**Target:** Transposase IS200-like domain-containing protein, from Planctomycetaceae

Target sequence: MTYSRRKTLRRFEKSRDAHELTFSCQGRRPLLVNDDWNRLLADHINQATSRHGYDLIAYVFMPEHVHLLVLPHEKCRSISVLLSGIKRPFSYRVKQILAESHDPLLDELTIQQRPGINAFRFWLEGAGYDRNLTNTQTFEAAIEYIHNNPARRGLCERAIDWRWSSARHFLEPGSQSDDSLPRLDSIPVQWKSTGNGFY

Starting binder, the first working design: MTQEELEELLEEMREELEEARRKYGGNPGNSTTLSALAQVFRQFQGAVENPDDFSPEERERRAKQLARVFKYLLDVLEERSQ

Predicted complex (target, then binder):
């Protein structure tokens, strides 16, 4: 019992790195320009983070890709399970929507894996980006990077002007929640800058 | 922006969408981006034609964002064809 508990504690401490995650639409196509689909994506992010043991700290939905900043709970599933839990059910629902509406985009996102076998692909397969963040400086820099991405791309003038971003929550903390957006969790004290009167 | 200004911008965007379809629609590689452009147009049109769905501030913010995304997608199409 004692040995098992000590290994578990060390594992949880090591597994508590923050993760900066990026995943892209197939072919880096600008598919995330549909508000209904972005609401659906937010819903699946909420479900997957809750189910798989992650706090959501920051996000942005760009036209071609998504950035998330997440913190694992003590008993979290792997990042791979988290991402699959977001991406797969979202893709399935979008495929259904396109089929029901007879949208030609369904065929455009269907690729031939082999002769006679086709697969619907919303997301780029293979490597996503997963960066471990171990200190408050890189954690805060990642938040700023995520929030400023739309302005750097010319999609808005200020970070707070992009709807599909956590920026407004951080910069206007009195603003009302929007149920169509991903639910954010509080930043734990150990990830906030402390002992420096500047922050 | 007034309702009249939004309606003028909507018509300009409609003309630009039609021109983009003529200019870029012959290349299958542009099909997804043209579809995205049309989707952004429809969302802008919705904001103009359904003002009661938004507060005035939300409506203006949304319209400005959609117009910028529309221009971004046009730039993507132009860059691909060069």
């Amino acid at each position: 019992m004692t040995y098992s508990r000590r290994k578990t504690l060390r594992r949880f401490e090591k597994s508590r790195d923050a993760h900066e995650l990026t995943f892209s639409c197939q072919g880096r196509r600008p598919l995330l320009v549909n508000d209904d689909w972005n609401r659906l994506l937010a819903d699946h992010i909420n479900q997957a983070t809750s189910r798989h043991g992650y706090d959501l700290i920051a996000y942005v939905f760009m036209p071609e890709h998504v950035h998330l900043l997440v913190l694992p709970h003590e008993k979290c599933r792997s990042i791979s399970v988290l991402l699959s839990g977001i991406k797969r059910p979202f893709s399935y629902r979008v495929k259904q929507i396109l089929a029901e509406s007879h949208d030609p985009l369904l065929d455009e996102l269907t690729i031939q894996q082999r002769p006679g076998i086709n697969a619907f692909r919303f997301w780029l397969e293979g490597a996503g980006y997963d960066r471990n963040l171990t200190n408050t400086q890189t954690f805060e820099a990642a938040i700023e990077y995520i929030h400023n991405n739309p302005a750097r791309r010319g999609l808005c003038e200020r970070a707070i002007d992009w709807r599909w971003s956590s920026a407004r929550h951080f910069l206007e903390p009195g603003s009302q929640s929007d149920d169509s957006l991903p639910r954010l969790d509080s930043i734990p004290v150990q990830w906030k800058s402390t002992g420096n009167g500047f922050y | 922006m007034t309702q009249e200004e939004l309606e003028e911008l909507l018509e300009e965007m409609r003309e630009e969408l039609e021109e983009a379809r003529r200019k870029y629609g012959g290349n299958p590689g542009n099909s997804t981006t043209l579809s995205a452009l049309a989707q952004v147009f429809r969302q802008f049109q919705g904001a103009v034609e359904n003002p009661d769905d938004f507060s005035p501030e939300e409506r203006e913010r949304r319209a400005k964002q959609l117009a910028r995304v529309f221009k971004y997608l046009l730039d993507v199409l132009e860059e691909r064809s060069q």

Every effect on binding described here, like every structure, was computed by a prediction model; none was measured in a laboratory.

## Candidate 1: Q43K

Gln43 sits in the binder's second helix. In the working design its side chain hydrogen-bonded to the target's backbone at Val33 and Asp35 and also rested against Asp35. As for Q43K, the binder was predicted to end up binding worse. A candidate replaced the working design only when it was predicted to bind better, so glutamine stayed. Lys43 kept the bond to the Val33 backbone and formed a salt bridge with Asp35, but the bond to the Asp35 backbone was gone. The new charge pairing probably did not make up for the lost hydrogen bond.

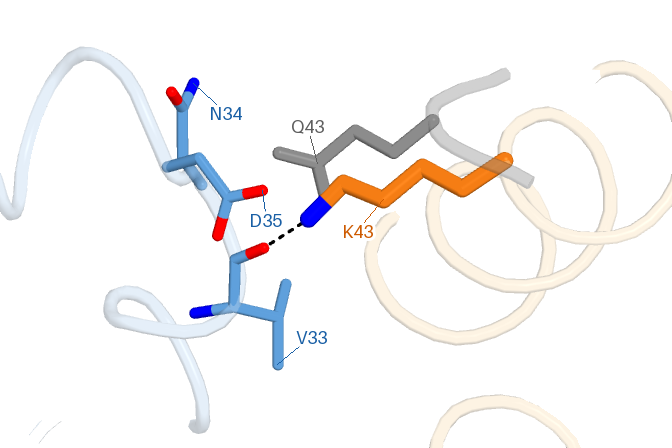
Q43K beside target residues Val33, Asn34 and Asp35, with the old side chain in gray, the new one in orange and the target's residues in blue. Throughout, dashed lines are the polar contacts of just the one model drawn; the text follows the consensus of the predictions, so the two can differ.

## Candidate 2: T33I/Q43R/E49N

All three positions are in helix 2. Thr33 rested against the target's Pro30, Gln43 held the backbone at Val33 and Asp35, and Glu49 had no steady contact with the target. The modeled complex suggested that T33I/Q43R/E49N, versus the working design, loosened binding to the target by a large margin. Ile33 still met Pro30, and Arg43 behaved much as lysine had, with a salt bridge to Asp35 and only the Val33 backbone bond. Elsewhere, the binder's Arg62 lost its own salt bridge with Asp35. Two arginines may have been competing for one acidic residue, though the three mutations cannot be separated.

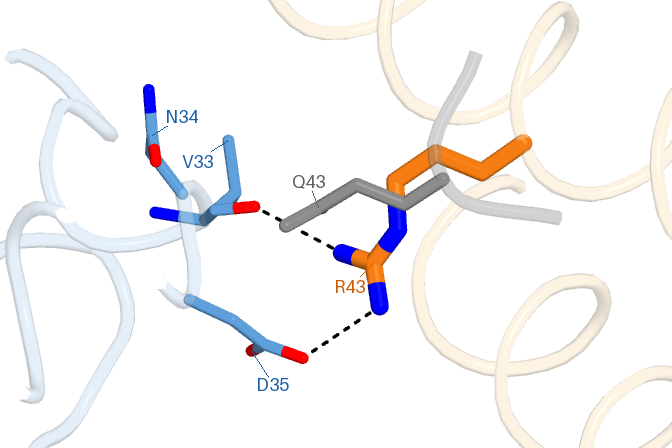
Q43R beside target residues Val33, Asn34 and Asp35.

## Candidate 3: R68A/V69F/L73Q

These mutations fall in helix 3. Arg68 made a salt bridge with the target's Glu157, hydrogen-bonded to the Gly154 backbone and lay against Leu155 and Cys156. Val69 covered Trp162, and Leu73 met Pro30. Applied to the working design, R68A/V69F/L73Q was predicted to disfavor binding strongly. The model could not place any of the three new side chains with confidence, so their contacts are unknown. The set removed a charge, added bulk and put a polar group where a greasy one had been; any of these could have contributed.

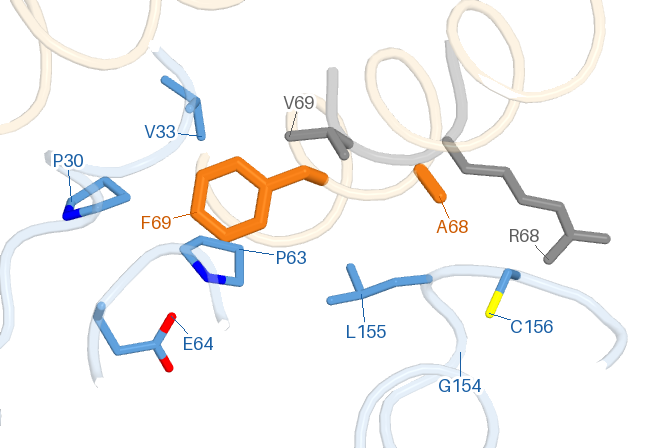
R68A and V69F near target residues Pro30, Val33, Pro63, Glu64, Gly154, Leu155 and Cys156.

## Candidate 4: S31T/R61K/R68M

Ser31, in helix 2, hydrogen-bonded to the target's Glu108. In helix 3, Arg61 lay close to Arg168, a like charge, and Arg68 made the contacts described above. As for S31T/R61K/R68M, the binder was predicted to end up binding far worse. Thr31 touched Glu108 without the hydrogen bond, and Lys61 still faced Arg168. Met68 covered Leu155, Cys156 and Glu157 but, being uncharged, could not form the salt bridge. The binder's Lys64 picked up a salt bridge with Glu157, evidently not enough to compensate. Which mutation did the most harm is unresolved.

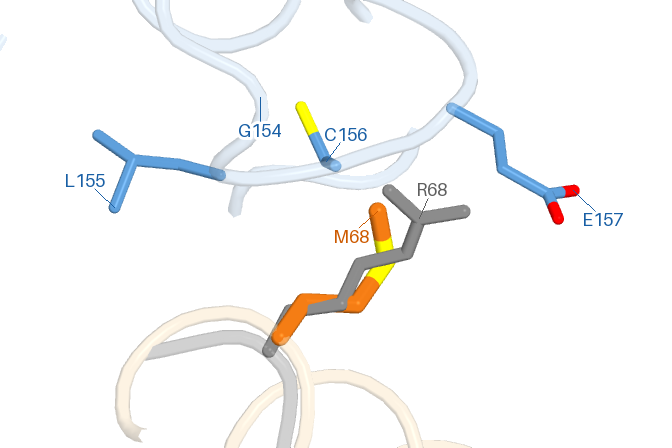
R68M beside target residues Gly154, Leu155, Cys156 and Glu157.

## Candidate 5: Q65Y

Gln65, in helix 3, lay against the target's Trp162 and hydrogen-bonded to the backbone of Arg163. The modeled complex suggested that Q65Y, versus the working design, loosened binding to the target. Tyr65 spread over Trp162, Arg163 and Trp164, a wider contact than glutamine had, but without the backbone hydrogen bond. Arg68 also lost its bond to the Gly154 backbone. The likely reading is that extra aromatic surface was worth less here than the lost polar contacts.

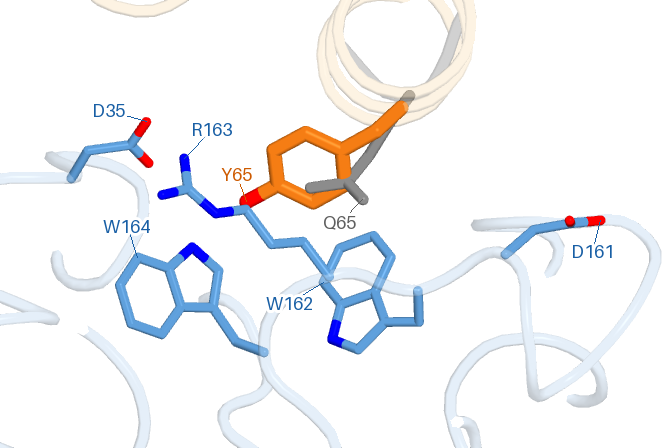
Q65Y near target residues Asp35, Asp161, Trp162, Arg163 and Trp164.

## Candidate 6: R80M

Arg80 lies near the end of helix 3 and had no steady contact with the target. Applied to the working design, R80M was predicted to be binding-neutral, and it was not carried forward. Met80 made no steady contact either. The only recorded change was that Gln43 now also touched Asn34. A position this detached from the interface would be expected to matter little.

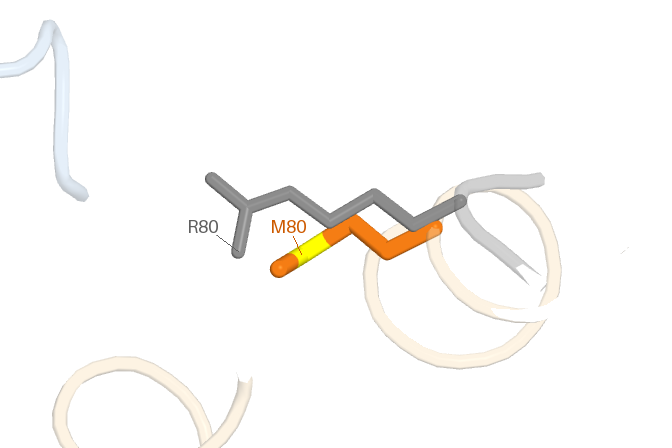
R80M, with no target residue close enough to be drawn.

## Candidate 7: Q43L

This mutation returned to Gln43 and its two hydrogen bonds to the target's backbone at Val33 and Asp35. As for Q43L, the binder was predicted to end up binding far worse. Leu43 only grazed Val33 and Asn34. Leucine is close to glutamine in size but cannot hydrogen-bond through its side chain, so the loss probably reflects missing polarity. Lysine, arginine and leucine at this position all lacked the bond to the Asp35 backbone.

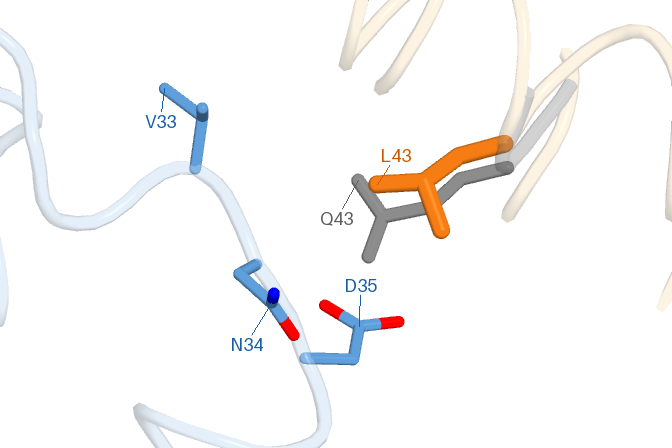
Q43L beside target residues Val33, Asn34 and Asp35.

## Candidate 8: A36F

Ala36, in helix 2, made only slight contact with the target's Pro30 and Val33. The modeled complex suggested that A36F, versus the working design, greatly loosened binding to the target. The position of Phe36 was too uncertain to read contacts from. Phenylalanine is much larger than alanine, and a crowded site is the simplest explanation, though the model does not show it directly.

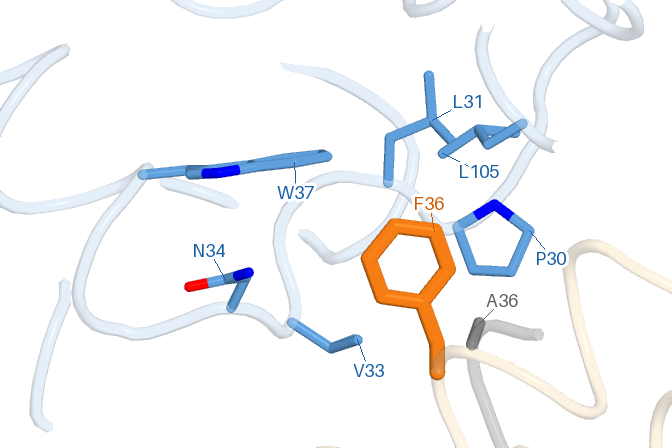
A36F near target residues Pro30, Leu31, Val33, Asn34, Trp37 and Leu105.

## Candidate 9: V40A/R61K/R68G

Val40, in helix 2, rested against the target's Val33. Arg61 sat near Arg168, and Arg68 held Glu157 and the Gly154 backbone. Applied to the working design, V40A/R61K/R68G was predicted to disfavor binding strongly. Ala40 had no steady contact, Lys61 remained beside a like charge, and Gly68, with no side chain, made only faint contact with Gly154 and Leu155. Val69 gained contact with Val33. Lost side-chain contact at positions 40 and 68 is a plausible cause, but the two cannot be told apart.

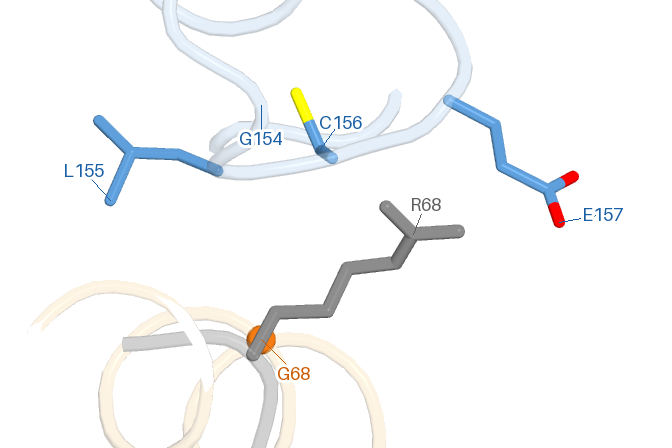
R68G beside target residues Gly154, Leu155, Cys156 and Glu157.

## Candidate 10: E8K/T32S/F41Y

Glu8, in helix 1, and Phe41, in helix 2, had no steady contact with the target. Thr32, in helix 2, hydrogen-bonded to Arg29 and Glu108 and lay against Arg29. As for E8K/T32S/F41Y, the binder was predicted to end up binding better, so all three mutations entered the working design. Lys8 and Tyr41 still made no steady contact, and Ser32 kept only its contact with Arg29. Arg61 now touched Arg168, and Arg68 touched Glu157. These modest shifts do not clearly explain the gain, and no single mutation can be credited.

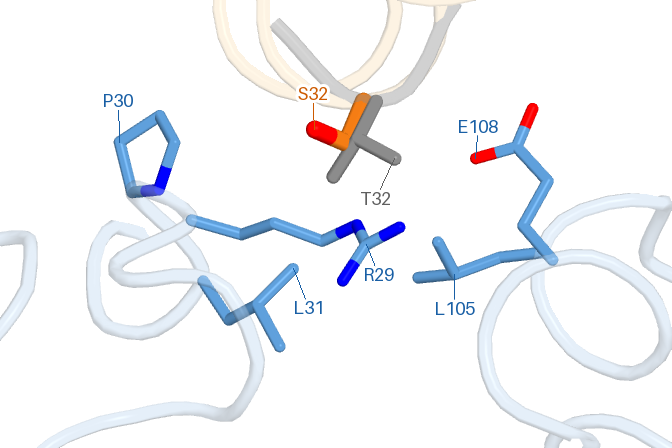
T32S near target residues Arg29, Pro30, Leu31, Leu105 and Glu108.

## Candidate 11: L66Y

Leu66, in helix 3, had no steady contact with the target. The modeled complex suggested that L66Y, versus the working design, tightened binding to the target, and the mutation was carried forward. Tyr66 hydrogen-bonded to Asp35 and rested against it. In exchange, Arg62 lost its salt bridge with Asp35, and Gln39 lost contact with Val33. Tyrosine probably helped by bringing both a polar group and aromatic surface to a position that had contributed nothing.

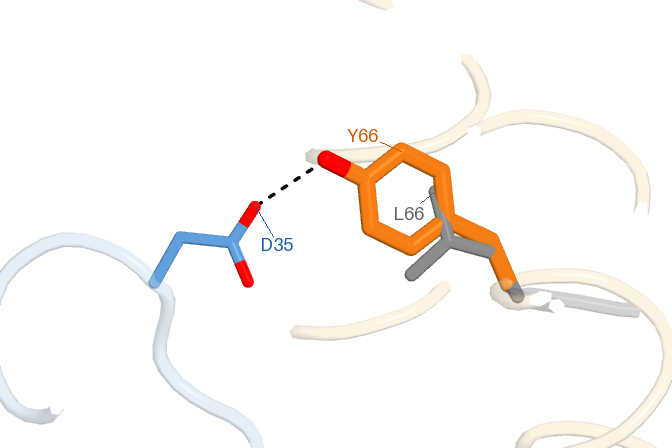
L66Y beside target residue Asp35.

## Candidate 12: Y72T

Tyr72, in helix 3, covered the target's Pro63, Glu64 and Leu155 and hydrogen-bonded to Glu64. Applied to the working design, Y72T was predicted to disfavor binding. Thr72 reached only Leu155. Several contacts appeared elsewhere, including Arg68 with the Gly154 backbone, but they did not offset the change. Threonine is probably too small to span the surface that tyrosine covered.

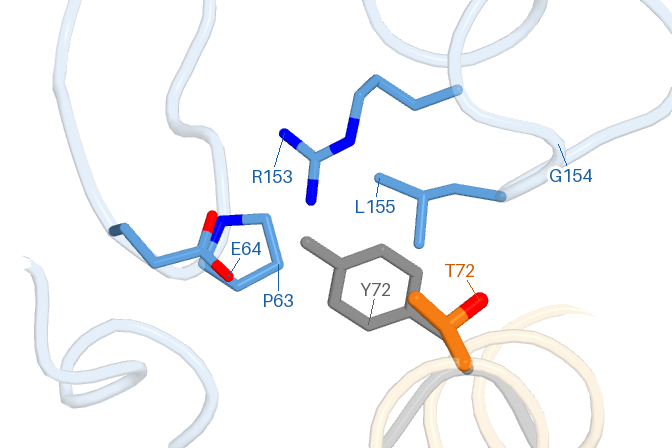
Y72T near target residues Pro63, Glu64, Arg153, Gly154 and Leu155.

## Candidate 13: Q39K/R62I/R68H

Gln39, in helix 2, touched the target's Asn34. Since L66Y, Arg62 had only a like charge, Arg163, nearby. Arg68 lay against Leu155, Cys156 and Glu157 and hydrogen-bonded to the Cys156 backbone. As for Q39K/R62I/R68H, the binder was predicted to end up binding about as well as before, and the working design stood. Lys39 kept the Asn34 contact, Ile62 only brushed Arg163, and His68 still covered Leu155 and Cys156. The retained contacts may account for the small effect, though opposing effects could also have cancelled.

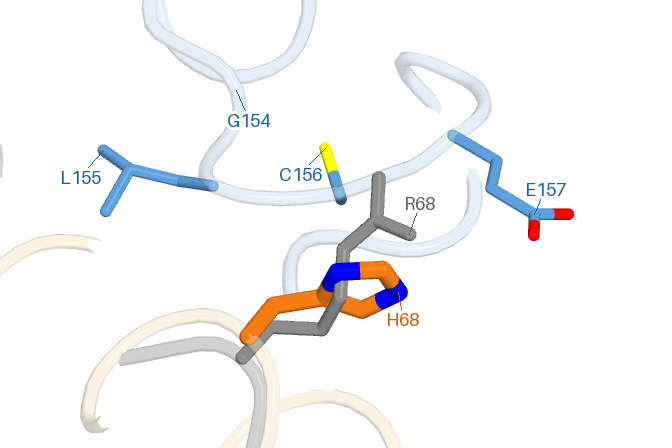
R68H beside target residues Gly154, Leu155, Cys156 and Glu157.

## Candidate 14: S32F/A36L/Q65H

Ser32 rested against the target's Arg29, and its backbone hydrogen-bonded to Glu108. Ala36 met Pro30, and Gln65 held Trp162 and the Arg163 backbone. The modeled complex suggested that S32F/A36L/Q65H, versus the working design, greatly loosened binding to the target. Phe32 gained Leu31 and Leu105, Leu36 gained Val33, and His65 spread over Trp162, Arg163 and Trp164. Meanwhile the hydrogen bonds from positions 32 and 65 disappeared, as did those from Ser31 to Glu108. More surface contact apparently did not repay the lost polar contacts, but the mutations cannot be separated.

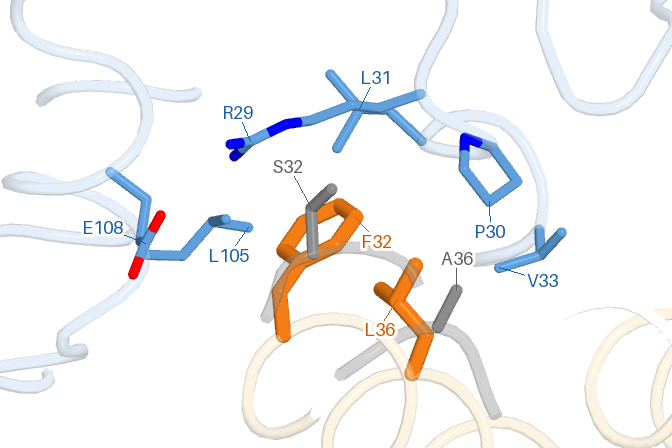
S32F and A36L near target residues Arg29, Pro30, Leu31, Val33, Leu105 and Glu108.

## Candidate 15: S32V

Here Ser32, with its Arg29 contact and backbone hydrogen bond to Glu108, was changed alone. Applied to the working design, S32V was predicted to be binding-neutral, and serine was kept. Val32 touched Arg29, Leu31 and Leu105, but the backbone bond to Glu108 was absent. Added greasy contact and a lost hydrogen bond may roughly have balanced.

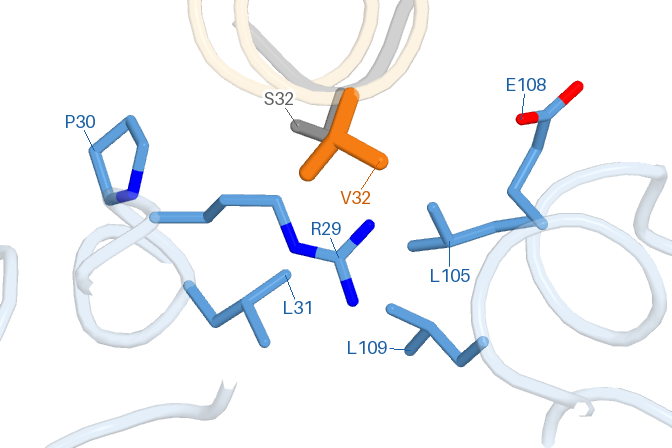
S32V near target residues Arg29, Pro30, Leu31, Leu105, Glu108 and Leu109.

## Candidate 16: Q39F

Gln39 was again in contact with the target's Asn34. As for Q39F, the binder was predicted to end up binding far worse. Phe39 had only marginal contact with Asn34, and Ser32's backbone bond to Glu108 was lost. A large, nonpolar ring is probably a poor partner for polar Asn34.

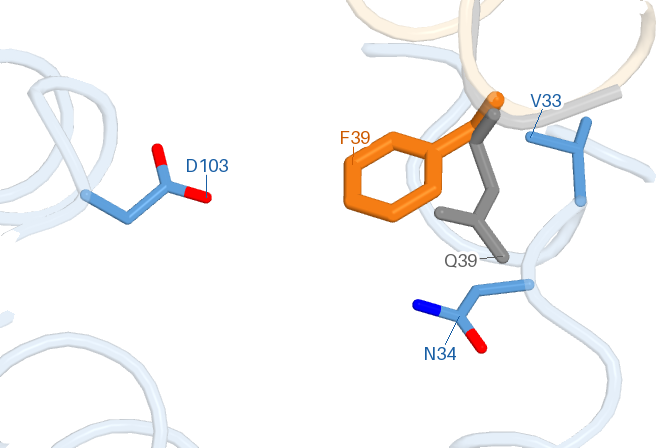
Q39F near target residues Val33, Asn34 and Asp103.

## Candidate 17: S32E/A36I/R62M

Ser32 touched Arg29 and bonded to Glu108 through its backbone, Ala36 met Pro30, and Arg62 sat near Arg163. The modeled complex suggested that S32E/A36I/R62M, versus the working design, greatly loosened binding to the target. Glu32 formed a salt bridge with Arg29, Ile36 touched Pro30, Leu31 and Val33, and Met62 made slight contact with Asp35 and Arg163. Thr33 lost Pro30, and Gln39 lost Asn34. The bulkier residue at position 36 may have disturbed its neighbors, but the shared result leaves that open.

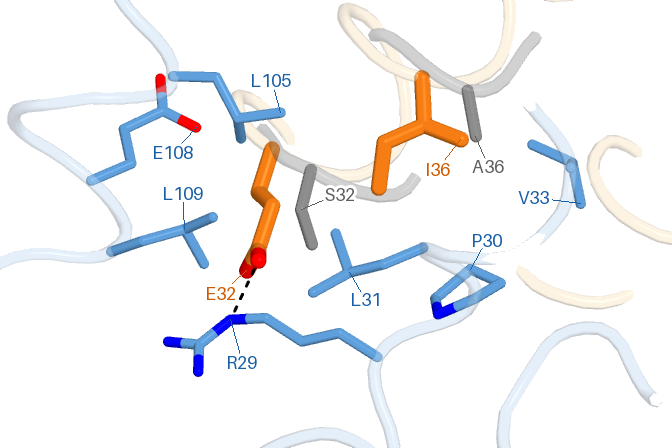
S32E and A36I near target residues Arg29, Pro30, Leu31, Val33, Leu105, Glu108 and Leu109.

## Candidate 18: L9I/E49N/V76A

Leu9, Glu49 and Val76, one in each helix, had no steady contact with the target. Applied to the working design, L9I/E49N/V76A was predicted to be binding-neutral, and it was not adopted. The new residues made no steady contact either, though Gln39 regained Val33. Small changes away from the interface would be expected to do little.

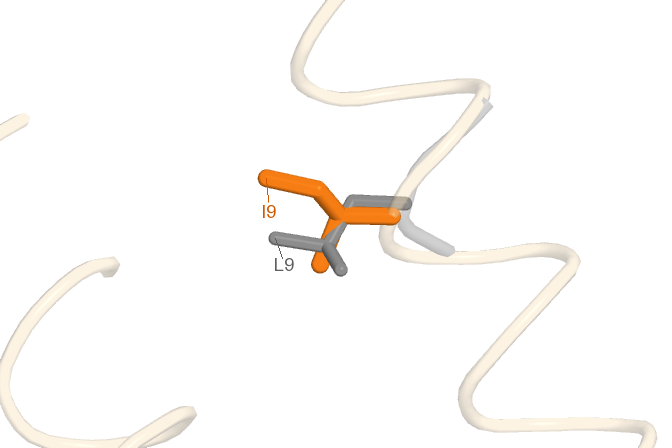
L9I, with no target residue close enough to be drawn.

## Final design

The best design carried E8K/T32S/F41Y and L66Y, and was predicted to bind far better than the starting binder.

Final binder: MTQEELEKLLEEMREELEEARRKYGGNPGNSSTLSALAQVYRQFQGAVENPDDFSPEERERRAKQYARVFKYLLDVLEERSQ

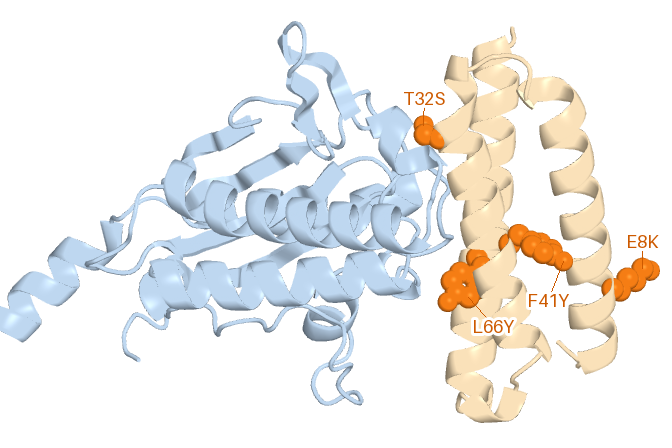
The whole final complex, with the target in pale blue, the binder in pale orange and the side chains that differ from the start as orange spheres.

## What this target wants from a binder

The predictions favored a two-helix face, with helix 2 along the target's Arg29–Asp35 stretch and helix 3 reaching Asp35, Pro63–Glu64 and the loops around Leu155 and Trp162.

Position 43 called for a neutral side chain that can hydrogen-bond to the backbone: glutamine outperformed lysine and leucine, and arginine failed in a combination. Position 65 also favored glutamine over tyrosine. At position 39, glutamine suited Asn34 and phenylalanine did not; lysine was tolerated within a neutral set.

Tyrosine was favored at 66, where it met Asp35, and at 72, where threonine covered too little. Alanine looked best at 36: phenylalanine was strongly disfavored alone, and leucine and isoleucine appeared only in losing sets. Position 32 was more forgiving, with valine matching serine.

Arginine at 68 offers charge and reach toward Glu157 and its neighbors. Alanine, methionine and glycine there all came in losing combinations, yet histidine sat in a neutral one, so the need for arginine is likely but unproven.

The main things to avoid were bulk at 36 and trading hydrogen bonds for greasy or aromatic surface at 39, 43 and 65. A new salt bridge was no guarantee of improvement either, as Q43K showed.